Engineer: Let's start with the surface the binder covers. The target is a nuclear transport factor 2 family protein from Pseudomonadota, possibly one domain of a longer chain, and the binder is an 86-residue minibinder.
Target sequence: MRGAAMTRSSGTVARSLAAELWRLFDAGRFRDALPLLSEDFEAHWPNTRERIRSREDFIALNENYPGAWRCTVRRIEEYTEGVVTVTEIGDGKTGFFAVSFFTVRAGRIAAAEEYFGENGPPPFDRSAWAERY
Starting binder, our first reference: GIREFTLEKSAEIDIGGEKVYVEVTVTLYVDDEVLDEEEIEVLINLLEAAQDAFLREVEKTGDIEKQAKRFKRQAKDIVNLILNLN

This is the structural model for those sequences.
């Protein structure tokens, strides 16, 4: 019998699910991700005040997003309800970061709350206080 | 030791006005020295979700061959996901 110390944590599963989601999205295999999302999955996008009410809509929206996008996961951090990912998304011309709070329940992604920030130059000269990199 | 799990899902599906009985089965042979109980539970849950998606997509599209290829790919991805938790 394996001891309790041998079991994987909910956080480890959550990290792997989120990483797999982004791997499939990076490969353009959006519909392959459907089983990773729970049947009651919903997503929220506060930047635009949008609610995506199903995993099917979430997949379809991403599949039909204009352009050829690559997704590079920069961070995955665990929190009580699941994981937060920071993913850089770009097409060679434009890019942005997605900060995605994934809720994980019963080994599936049950929710996403995502915040987006477009890459670009500073909005005004603030080099007196900040260094570009 | 090796443990065996059989996952079966089926549906009577209406394809082009014809009723078709469709069944998808996965048999797992799992070494419990490699996967613990939690890992086995997640593996089974994800594979059953993929089986449900398969049946739903067959009913929606009528394309059994395409959906079977997708299911096989998903199943391999799910197994690899679970095997790489560490």
């Amino acid at each position: 019998m394996r001891g309790a110390a041998m079991t994987r944590s909910s956080g480890t599963v959550a990290r792997s699910l989120a990483a797999e989601l982004w791997r499939l999205f990076d490969a353009g295999r959006f519909r392959d991700a459907l089983p990773l999302l729970s049947e009651d999955f919903e997503a929220h996008w506060p930047n635009t005040r949008e609610r995506i009410r199903s995993r099917e809509d979430f997949i379809a929206l991403n599949e039909n997003y204009p352009g050829a996008w690559r997704c590079t996961v920069r961070r995955i951090e665990e929190y009580t309800e699941g994981v937060v990912t920071v993913t850089e998304i770009g097409d060679g011309k434009t890019g942005f970061f997605a900060v995605s709070f994934f809720t994980v329940r019963a080994g599936r992604i049950a929710a996403a709350e995502e915040y987006f920030g477009e890459n670009g130059p500073p909005p005004f000269d603030r080099s007196a206080w900040a260094e570009r990199y | 030791g090796i443990r065996e799990f059989t996952l079966e899902k089926s549906a009577e599906i209406d394809i082009g006005g014809e009723k078709v009985y469709v069944e998808v089965t996965v048999t797992l042979y799992v070494d419990d020295e490699v996967l613990d109980e939690e890992e086995i539970e997640v593996l089974i849950n994800l594979l059953e979700a993929a089986q449900d998606a398969f049946l739903r997509e067959v009913e929606k599209t009528g394309d059994i061959e395409k959906q079977a290829k997708r299911f096989k790919r998903q199943a391999k991805d799910i197994v690899n996901l679970i095997l790489n938790l560490n």
What does that surface look like?

Analyst: It is mostly helical and mixes greasy and charged patches. The target's Val13, Leu17, Leu34, Pro35 and Leu36 supply the greasy part. Around them sit its Arg8, Arg23, Arg29, Arg31 and Arg108, and the acids Glu20, Asp32 and Glu39. The binder lays two helices across it. Helix 1 contributes Val42, Leu46, Ala49 and Ala50; helix 2 contributes Arg70, Arg73, Gln74, Asp77, Leu81 and Leu85. The structures and the binding effects discussed here all come from computer models, not from experiments.

Engineer: Is binding gained or reduced with aspartate 36 to glutamate plus alanine 49 to glycine?

Analyst: Reduced, the model predicts. In the reference, the binder's Asp36, in the loop before helix 1, touches the target's Thr7, and Ala49 rests on the target's Pro35 and Arg108. Glu36 loses its contact and Gly49 keeps only a trace of its own, though the binder's Asn45 gains hydrogen bonds to Arg108. Glycine has no side chain to fill the space, which may contribute, but the two mutations aren't separated. The reference stays.

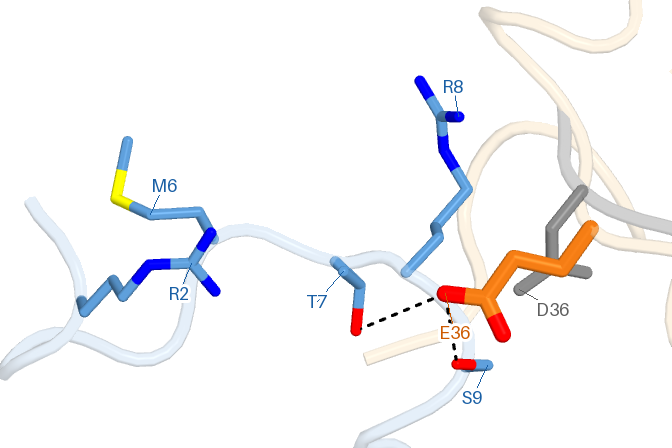
Aspartate 36 to glutamate, with the old side chain in gray, the new one in orange, and target residues including Thr7 and Arg8 in blue. Dashes in these pictures mark polar contacts in a single prediction; some don't hold up in repeat predictions, and the text doesn't count them.

Engineer: Does aspartate 36 to asparagine, on its own, improve the affinity of the binder for the target?

Analyst: No, predicted affinity holds steady. Asn36 also loses the contact with the target's Thr7, while the binder's Arg70 now packs against the target's Arg31. The Thr7 contact therefore looks dispensable. The reference is unchanged.

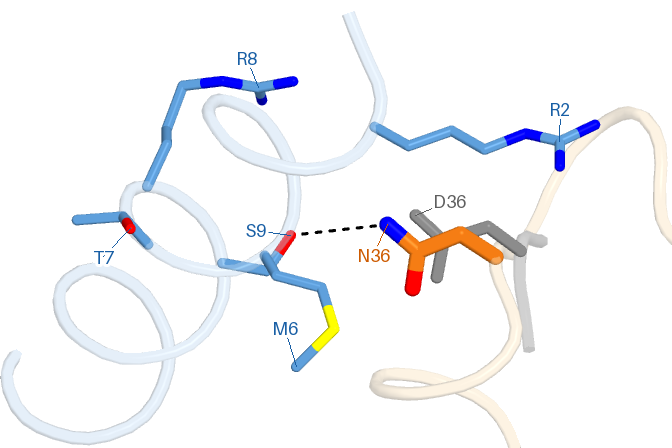
Aspartate 36 to asparagine, shown with target residues including Thr7 and Arg8.

Engineer: At the end of helix 2, what do leucine 85 to aspartate and asparagine 86 to glutamine do to the strength of the complex?

Analyst: They weaken it, by prediction. Leu85 packs on the target's Arg8, Thr12 and Val13. Asp85 reaches Val13 and Ser16 and hydrogen-bonds to Ser16, while residue 86 loses a slight touch on Arg8. A likely reason is that a charged side chain suits this partly greasy spot poorly, even with a new hydrogen bond. The reference stays.

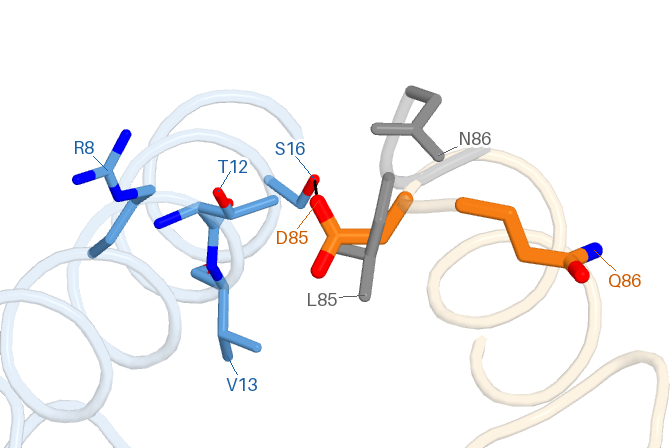
Leucine 85 to aspartate and asparagine 86 to glutamine, near the target's Arg8, Thr12, Val13 and Ser16.

Engineer: Is binding gained or reduced with leucine 35 to glutamate together with leucine 85 to phenylalanine?

Analyst: Reduced, and heavily, in the prediction. Leu35 is a loop residue with no lasting target contact; Leu85 is the one packing on Arg8, Thr12 and Val13. The model finds no dependable placement for this variant, so its new contacts can't be read, and neither mutation can be singled out. We keep the reference.

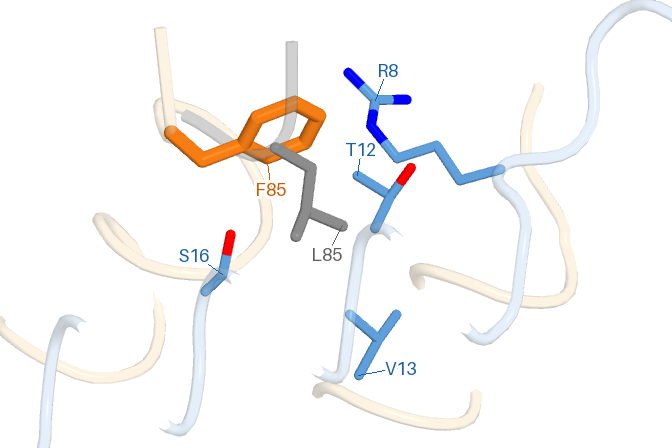
Leucine 85 to phenylalanine, laid onto the earlier design's pose beside the target's Arg8, Thr12, Val13 and Ser16.

Engineer: Does arginine 73 to histidine improve affinity?

Analyst: No, affinity is predicted to drop sharply. In helix 2, Arg73 forms a salt bridge with the target's Asp32 and packs against its Arg29, despite the like charges. With His73 the docked arrangement is no longer reliable. The probable cause is the loss of a long, firmly positive partner for Asp32. The reference stands.

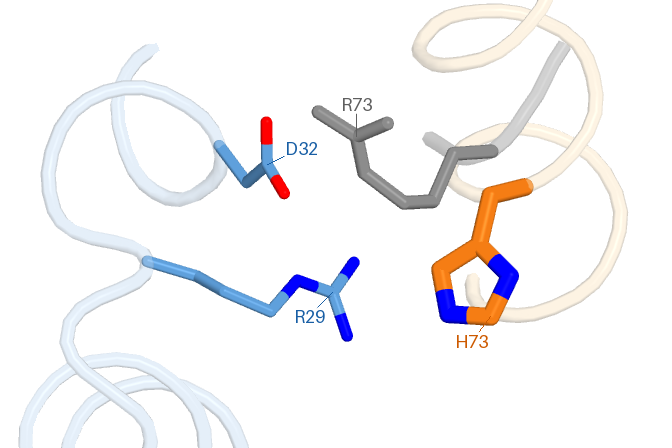
Arginine 73 to histidine, near the target's Arg29 and Asp32.

Engineer: The binder's Asp52 sits in helix 1 near an acid, the target's Glu39. What does aspartate 52 to arginine do to the strength of the complex?

Analyst: Nothing notable, according to the model. The repulsion becomes a salt bridge between Arg52 and the target's Glu39, but Arg52 also comes near the target's Arg108, a like charge. The two effects may roughly cancel. The reference remains as it was.

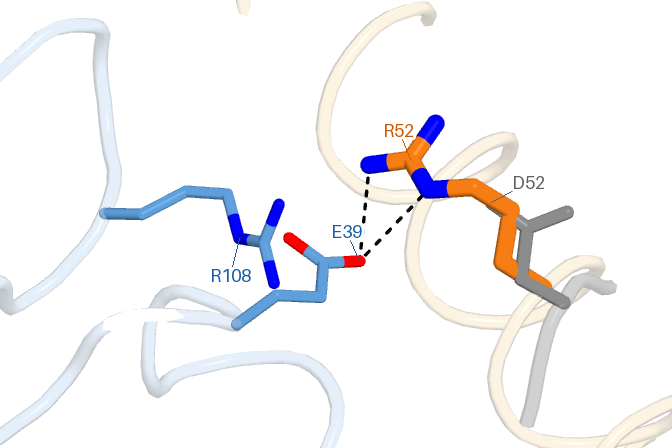
Aspartate 52 to arginine, near the target's Glu39 and Arg108.

Engineer: Is binding gained or reduced with aspartate 77 to glutamate plus leucine 81 to phenylalanine?

Analyst: Reduced by a wide margin, the prediction says. Asp77 bridges to the target's Arg23 and Arg29, with the acids Glu20 and Asp32 close by. Leu81 packs on Ser16, Leu17 and Glu20. The variant has no trustworthy pose, so the contacts can't explain the loss or divide the blame. The reference is kept.

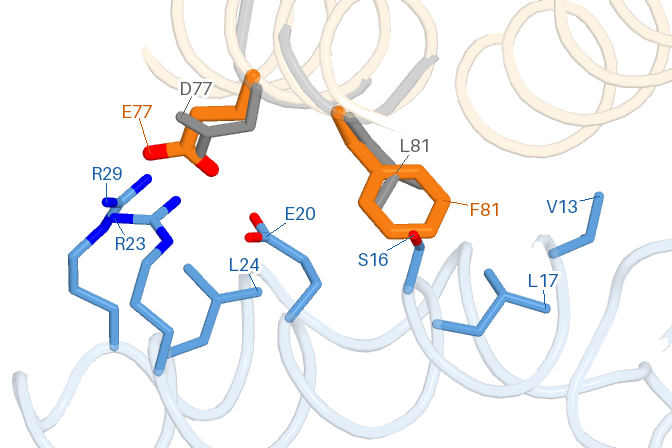
Aspartate 77 to glutamate and leucine 81 to phenylalanine, laid onto the earlier design's pose near target residues including Ser16, Glu20, Arg23 and Arg29.

Engineer: Do leucine 35 to aspartate and aspartate 52 to leucine improve affinity?

Analyst: No, a large drop is predicted. Leu35 has no steady contact to lose, and Asp52 only faces the like charge of the target's Glu39. Again the model settles on no pose, leaving the cause open. Still, this is the second variant with an acid at 35 to fare this badly, each time with a partner mutation. The reference stays.

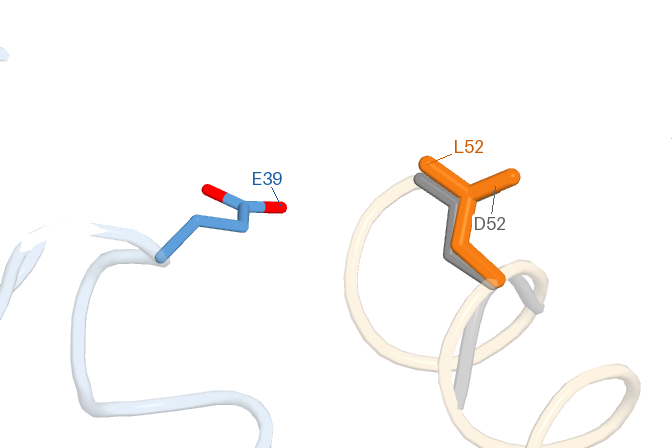
Aspartate 52 to leucine, laid onto the earlier design's pose near the target's Glu39.

Engineer: What does asparagine 86 to histidine do to the strength of the complex?

Analyst: Nothing much, as modelled. Asn86 only grazes the target's Arg8, and His86 has no steady contact. The binder's Glu39 loses its salt bridge to Arg8, and Leu85 stops touching Arg8 too. Since the prediction holds level, those Arg8 contacts may matter little. No change of reference.

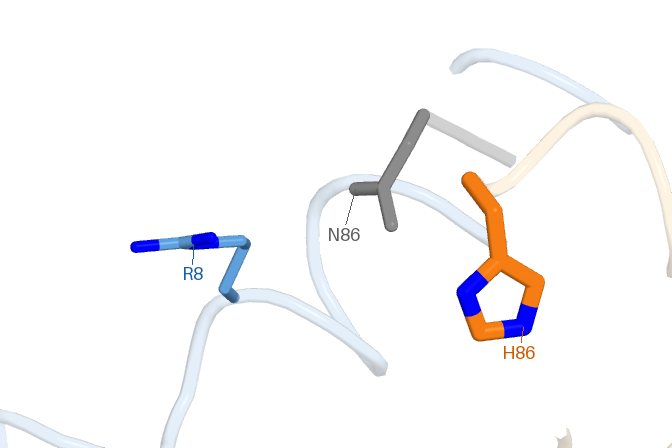
Asparagine 86 to histidine, near the target's Arg8.

Engineer: Back to position 85: is binding gained or reduced with leucine 85 to tyrosine alone?

Analyst: Reduced, by prediction. Tyr85 still packs on the target's Arg8 and Thr12, but trades Val13 for Ser16. The bulkier, more polar ring probably suits the greasy part of this spot less well than leucine. The reference holds.

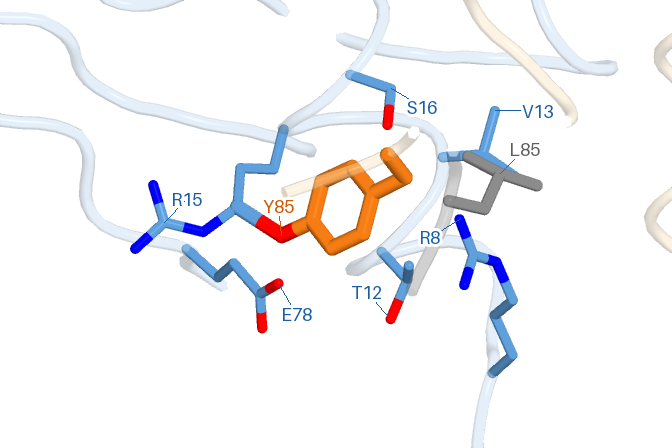
Leucine 85 to tyrosine, near target residues including Arg8, Thr12, Val13 and Ser16.

Engineer: Do arginine 73 to tyrosine and aspartate 77 to alanine improve affinity?

Analyst: No, predicted affinity falls a long way. Both mutations remove charges that form salt bridges in the reference: Arg73 with the target's Asp32, and Asp77 with its Arg23 and Arg29. That loss is the likely reason, though no reliable pose emerges and the shares can't be split. The reference stays.

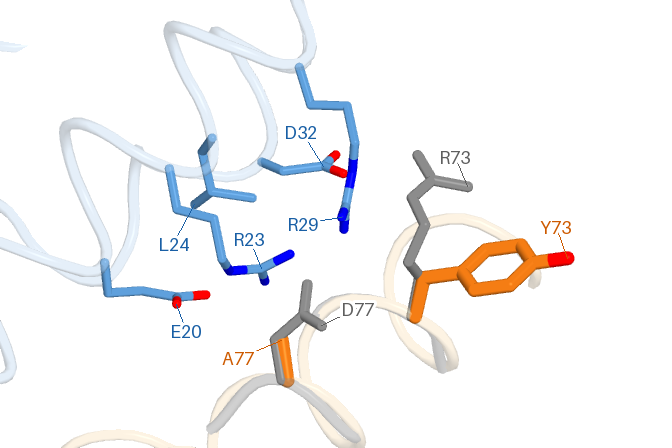
Arginine 73 to tyrosine and aspartate 77 to alanine, laid onto the earlier design's pose near target residues including Arg23, Arg29 and Asp32.

Engineer: What do arginine 56 to serine and leucine 85 to methionine do to the strength of the complex?

Analyst: They strengthen it, the model predicts. In helix 1, Arg56 sits near a like charge, the target's Arg55; Ser56 makes no steady contact. Met85 swaps Arg8 for Ser16 while keeping Thr12 and Val13. Relief of repulsion and a well-fitting greasy side chain could each help, but the pair isn't separated. This variant becomes the reference, carrying Ser56 and Met85.

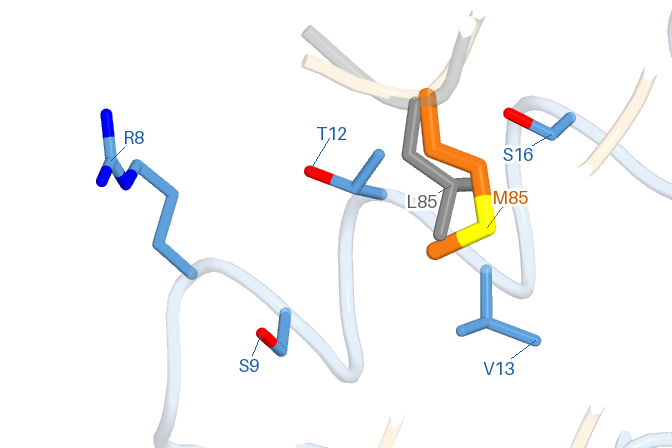
Leucine 85 to methionine, near target residues including Arg8, Thr12, Val13 and Ser16.

Engineer: On that new reference, is binding gained or reduced with glutamate 57 to aspartate?

Analyst: Reduced, in the prediction. Glu57, in helix 1, forms a salt bridge with the target's Arg31, and Asp57 keeps it. Elsewhere, the binder's Val42 loses the target's Val13 and Ala49 loses Arg108, while Leu46 gains Arg108. The shorter acid may disturb how helix 1 sits. The reference is unchanged.

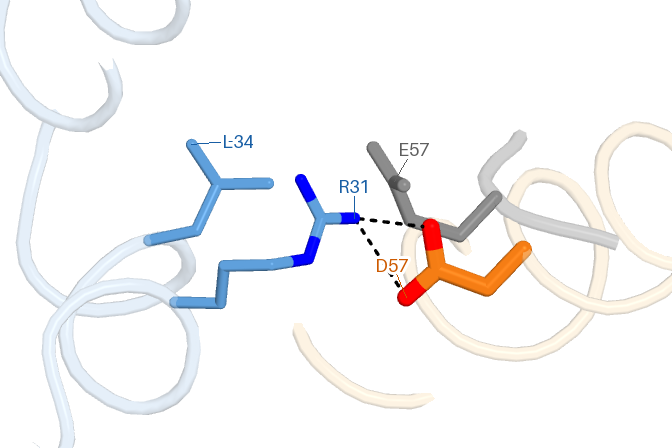
Glutamate 57 to aspartate, near the target's Arg31 and Leu34.

Engineer: Does glutamine 67 to alanine, in helix 2, improve affinity?

Analyst: Yes, affinity is predicted to improve. Neither Gln67 nor Ala67 has a steady target contact, and the variant even loses Ala49's packing on Arg108 and Arg73's packing on Arg29. The contacts don't explain the gain. The reference now carries Ser56, Ala67 and Met85.

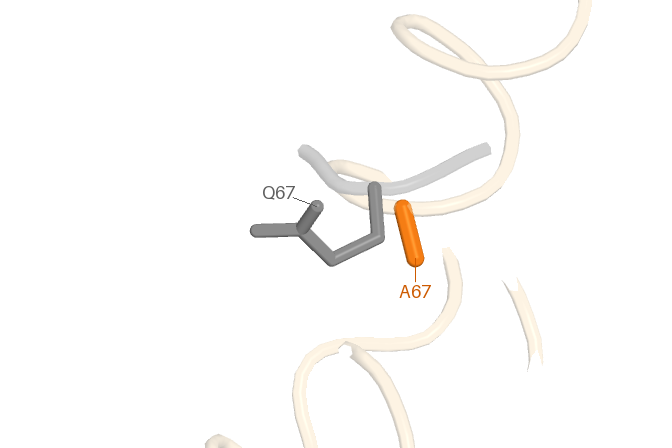
Glutamine 67 to alanine, with no target residue close enough to be drawn.

Engineer: What does leucine 81 to alanine do to the strength of the complex?

Analyst: It weakens it greatly, by prediction. Leu81 packs on the target's Ser16 and Glu20 in the current reference; Ala81 keeps only Glu20. The smaller side chain probably leaves space unfilled. The reference stays.

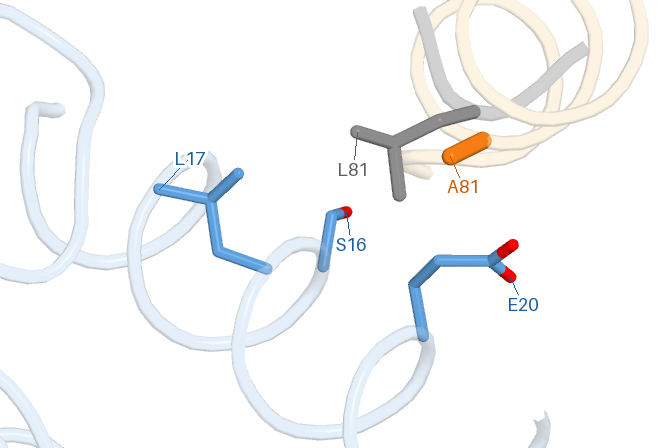
Leucine 81 to alanine, near the target's Ser16, Leu17 and Glu20.

Engineer: Is binding gained or reduced with alanine 49 to leucine plus alanine 53 to glycine?

Analyst: Reduced, and by a lot, in the model. Ala49 packs on the target's Pro35; Leu49 adds Ser38 and Arg108. Position 53 goes from grazing Leu34 to grazing Leu34 and Arg55. Meanwhile helix 2 loses Arg70's salt bridge with Asp32 and Gln74's hydrogen bond to the Asp32 backbone. The larger leucine may push the helices out of place, but the mutations come together. The reference remains.

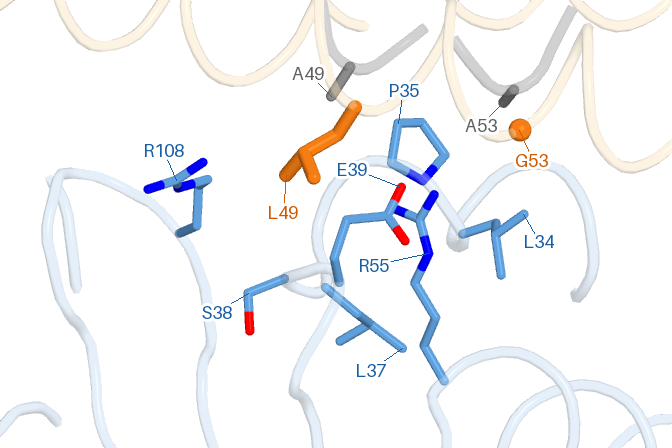
Alanine 49 to leucine and alanine 53 to glycine, near target residues including Leu34, Pro35, Ser38 and Arg108.

Engineer: Does alanine 53 to phenylalanine improve affinity?

Analyst: No, predicted affinity drops. Phe53 packs on the target's Arg31 and Leu34, where Ala53 only grazes Leu34. Glu57 also gains a salt bridge with Arg31, and Arg73 packs on Arg29, but the binder's Glu38 loses its hydrogen bond to the Ser10 backbone. The ring is probably too bulky here, despite the added contacts. The reference is kept.

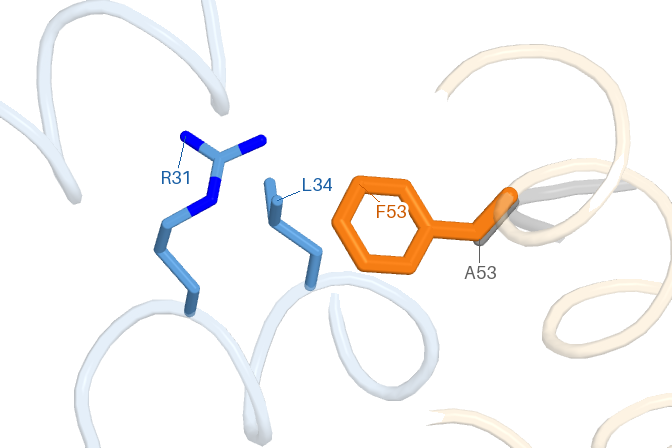
Alanine 53 to phenylalanine, near the target's Arg31 and Leu34.

Engineer: What do glutamate 8 to lysine, in strand 1, and alanine 53 to aspartate do to the strength of the complex?

Analyst: Nothing notable, by prediction. Residue 8 has no steady target contact either way. Asp53 packs on Leu34 and forms a salt bridge with the target's Arg55, but Glu38 loses its contacts with Ser9 and Ser10. Those changes may offset each other. The reference stays.

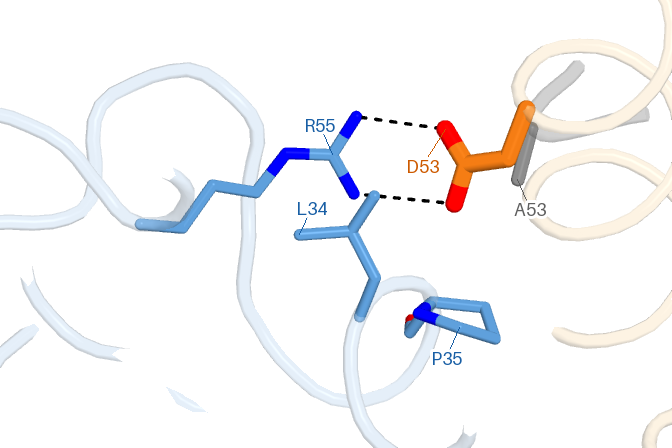
Alanine 53 to aspartate, near the target's Leu34, Pro35 and Arg55.

Engineer: Is binding gained or reduced with phenylalanine 5 to tyrosine plus phenylalanine 71 to leucine?

Analyst: Neither; the prediction is unchanged. Both positions, in strand 1 and helix 2, lack steady target contacts before and after. Arg70 gains packing on Asp32, while Glu38 again loses Ser9 and Ser10. The reference stands.

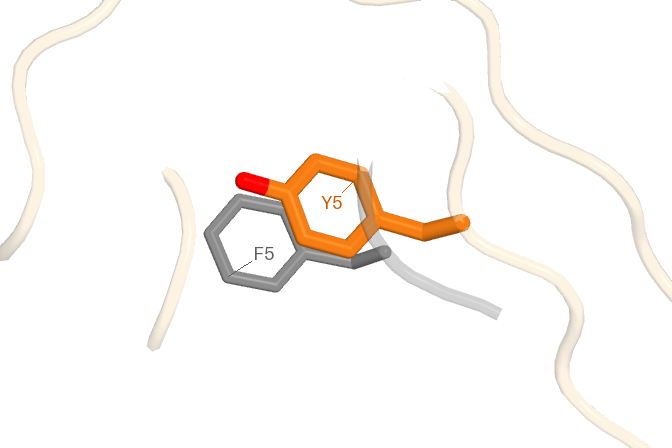
Phenylalanine 5 to tyrosine, with no target residue close enough to be drawn.

Engineer: Which design comes out on top?

Analyst: The one carrying arginine 56 to serine, glutamine 67 to alanine and leucine 85 to methionine. It is predicted to bind far better than the starting design; whether it really binds is unknown.
Final binder: GIREFTLEKSAEIDIGGEKVYVEVTVTLYVDDEVLDEEEIEVLINLLEAAQDAFLSEVEKTGDIEKAAKRFKRQAKDIVNLILNMN

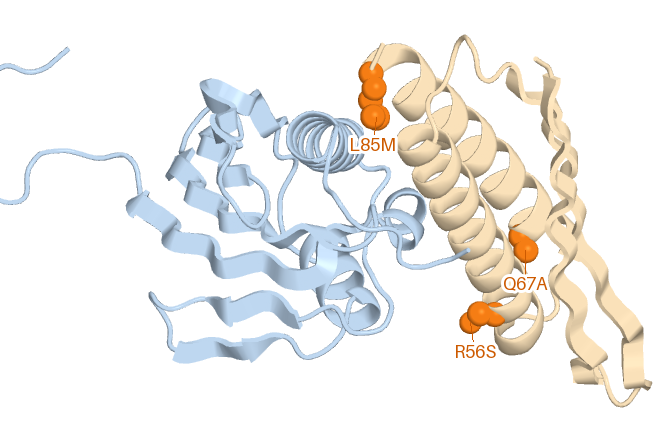
The whole final complex, with the target in pale blue, the binder in pale orange, and side chains that differ from the start as orange spheres.

Engineer: So what does this target want from a binder?

Analyst: The predictions favor two helices that pair greasy packing with well-placed charge. On helix 2, keep arginine at 73 for the target's Asp32: histidine alone costs a great deal. Asp77 faces Arg23 and Arg29, so an acid there makes sense, though it is only ever changed alongside a neighbor. Keep leucine at 81, since alanine alone is heavily penalized. At 85, favor a flexible greasy side chain: tyrosine alone does worse, variants with aspartate or phenylalanine also lose, and methionine appears in a winning pair.

On helix 1, alanine at 49 looks the safest choice against Pro35, since variants with glycine or leucine both fall, though each has a partner mutation. At 53, avoid a bulky ring; aspartate seems tolerated. Keep glutamate at 57, as even aspartate costs something. Positions 36, 52 and 86 are more forgiving, at least to asparagine, arginine and histidine respectively. Be wary of an acid at 35, though its effect is never isolated. And don't just count contacts: alanine at 67 helps without touching the target, while phenylalanine at 53 adds contacts and still loses.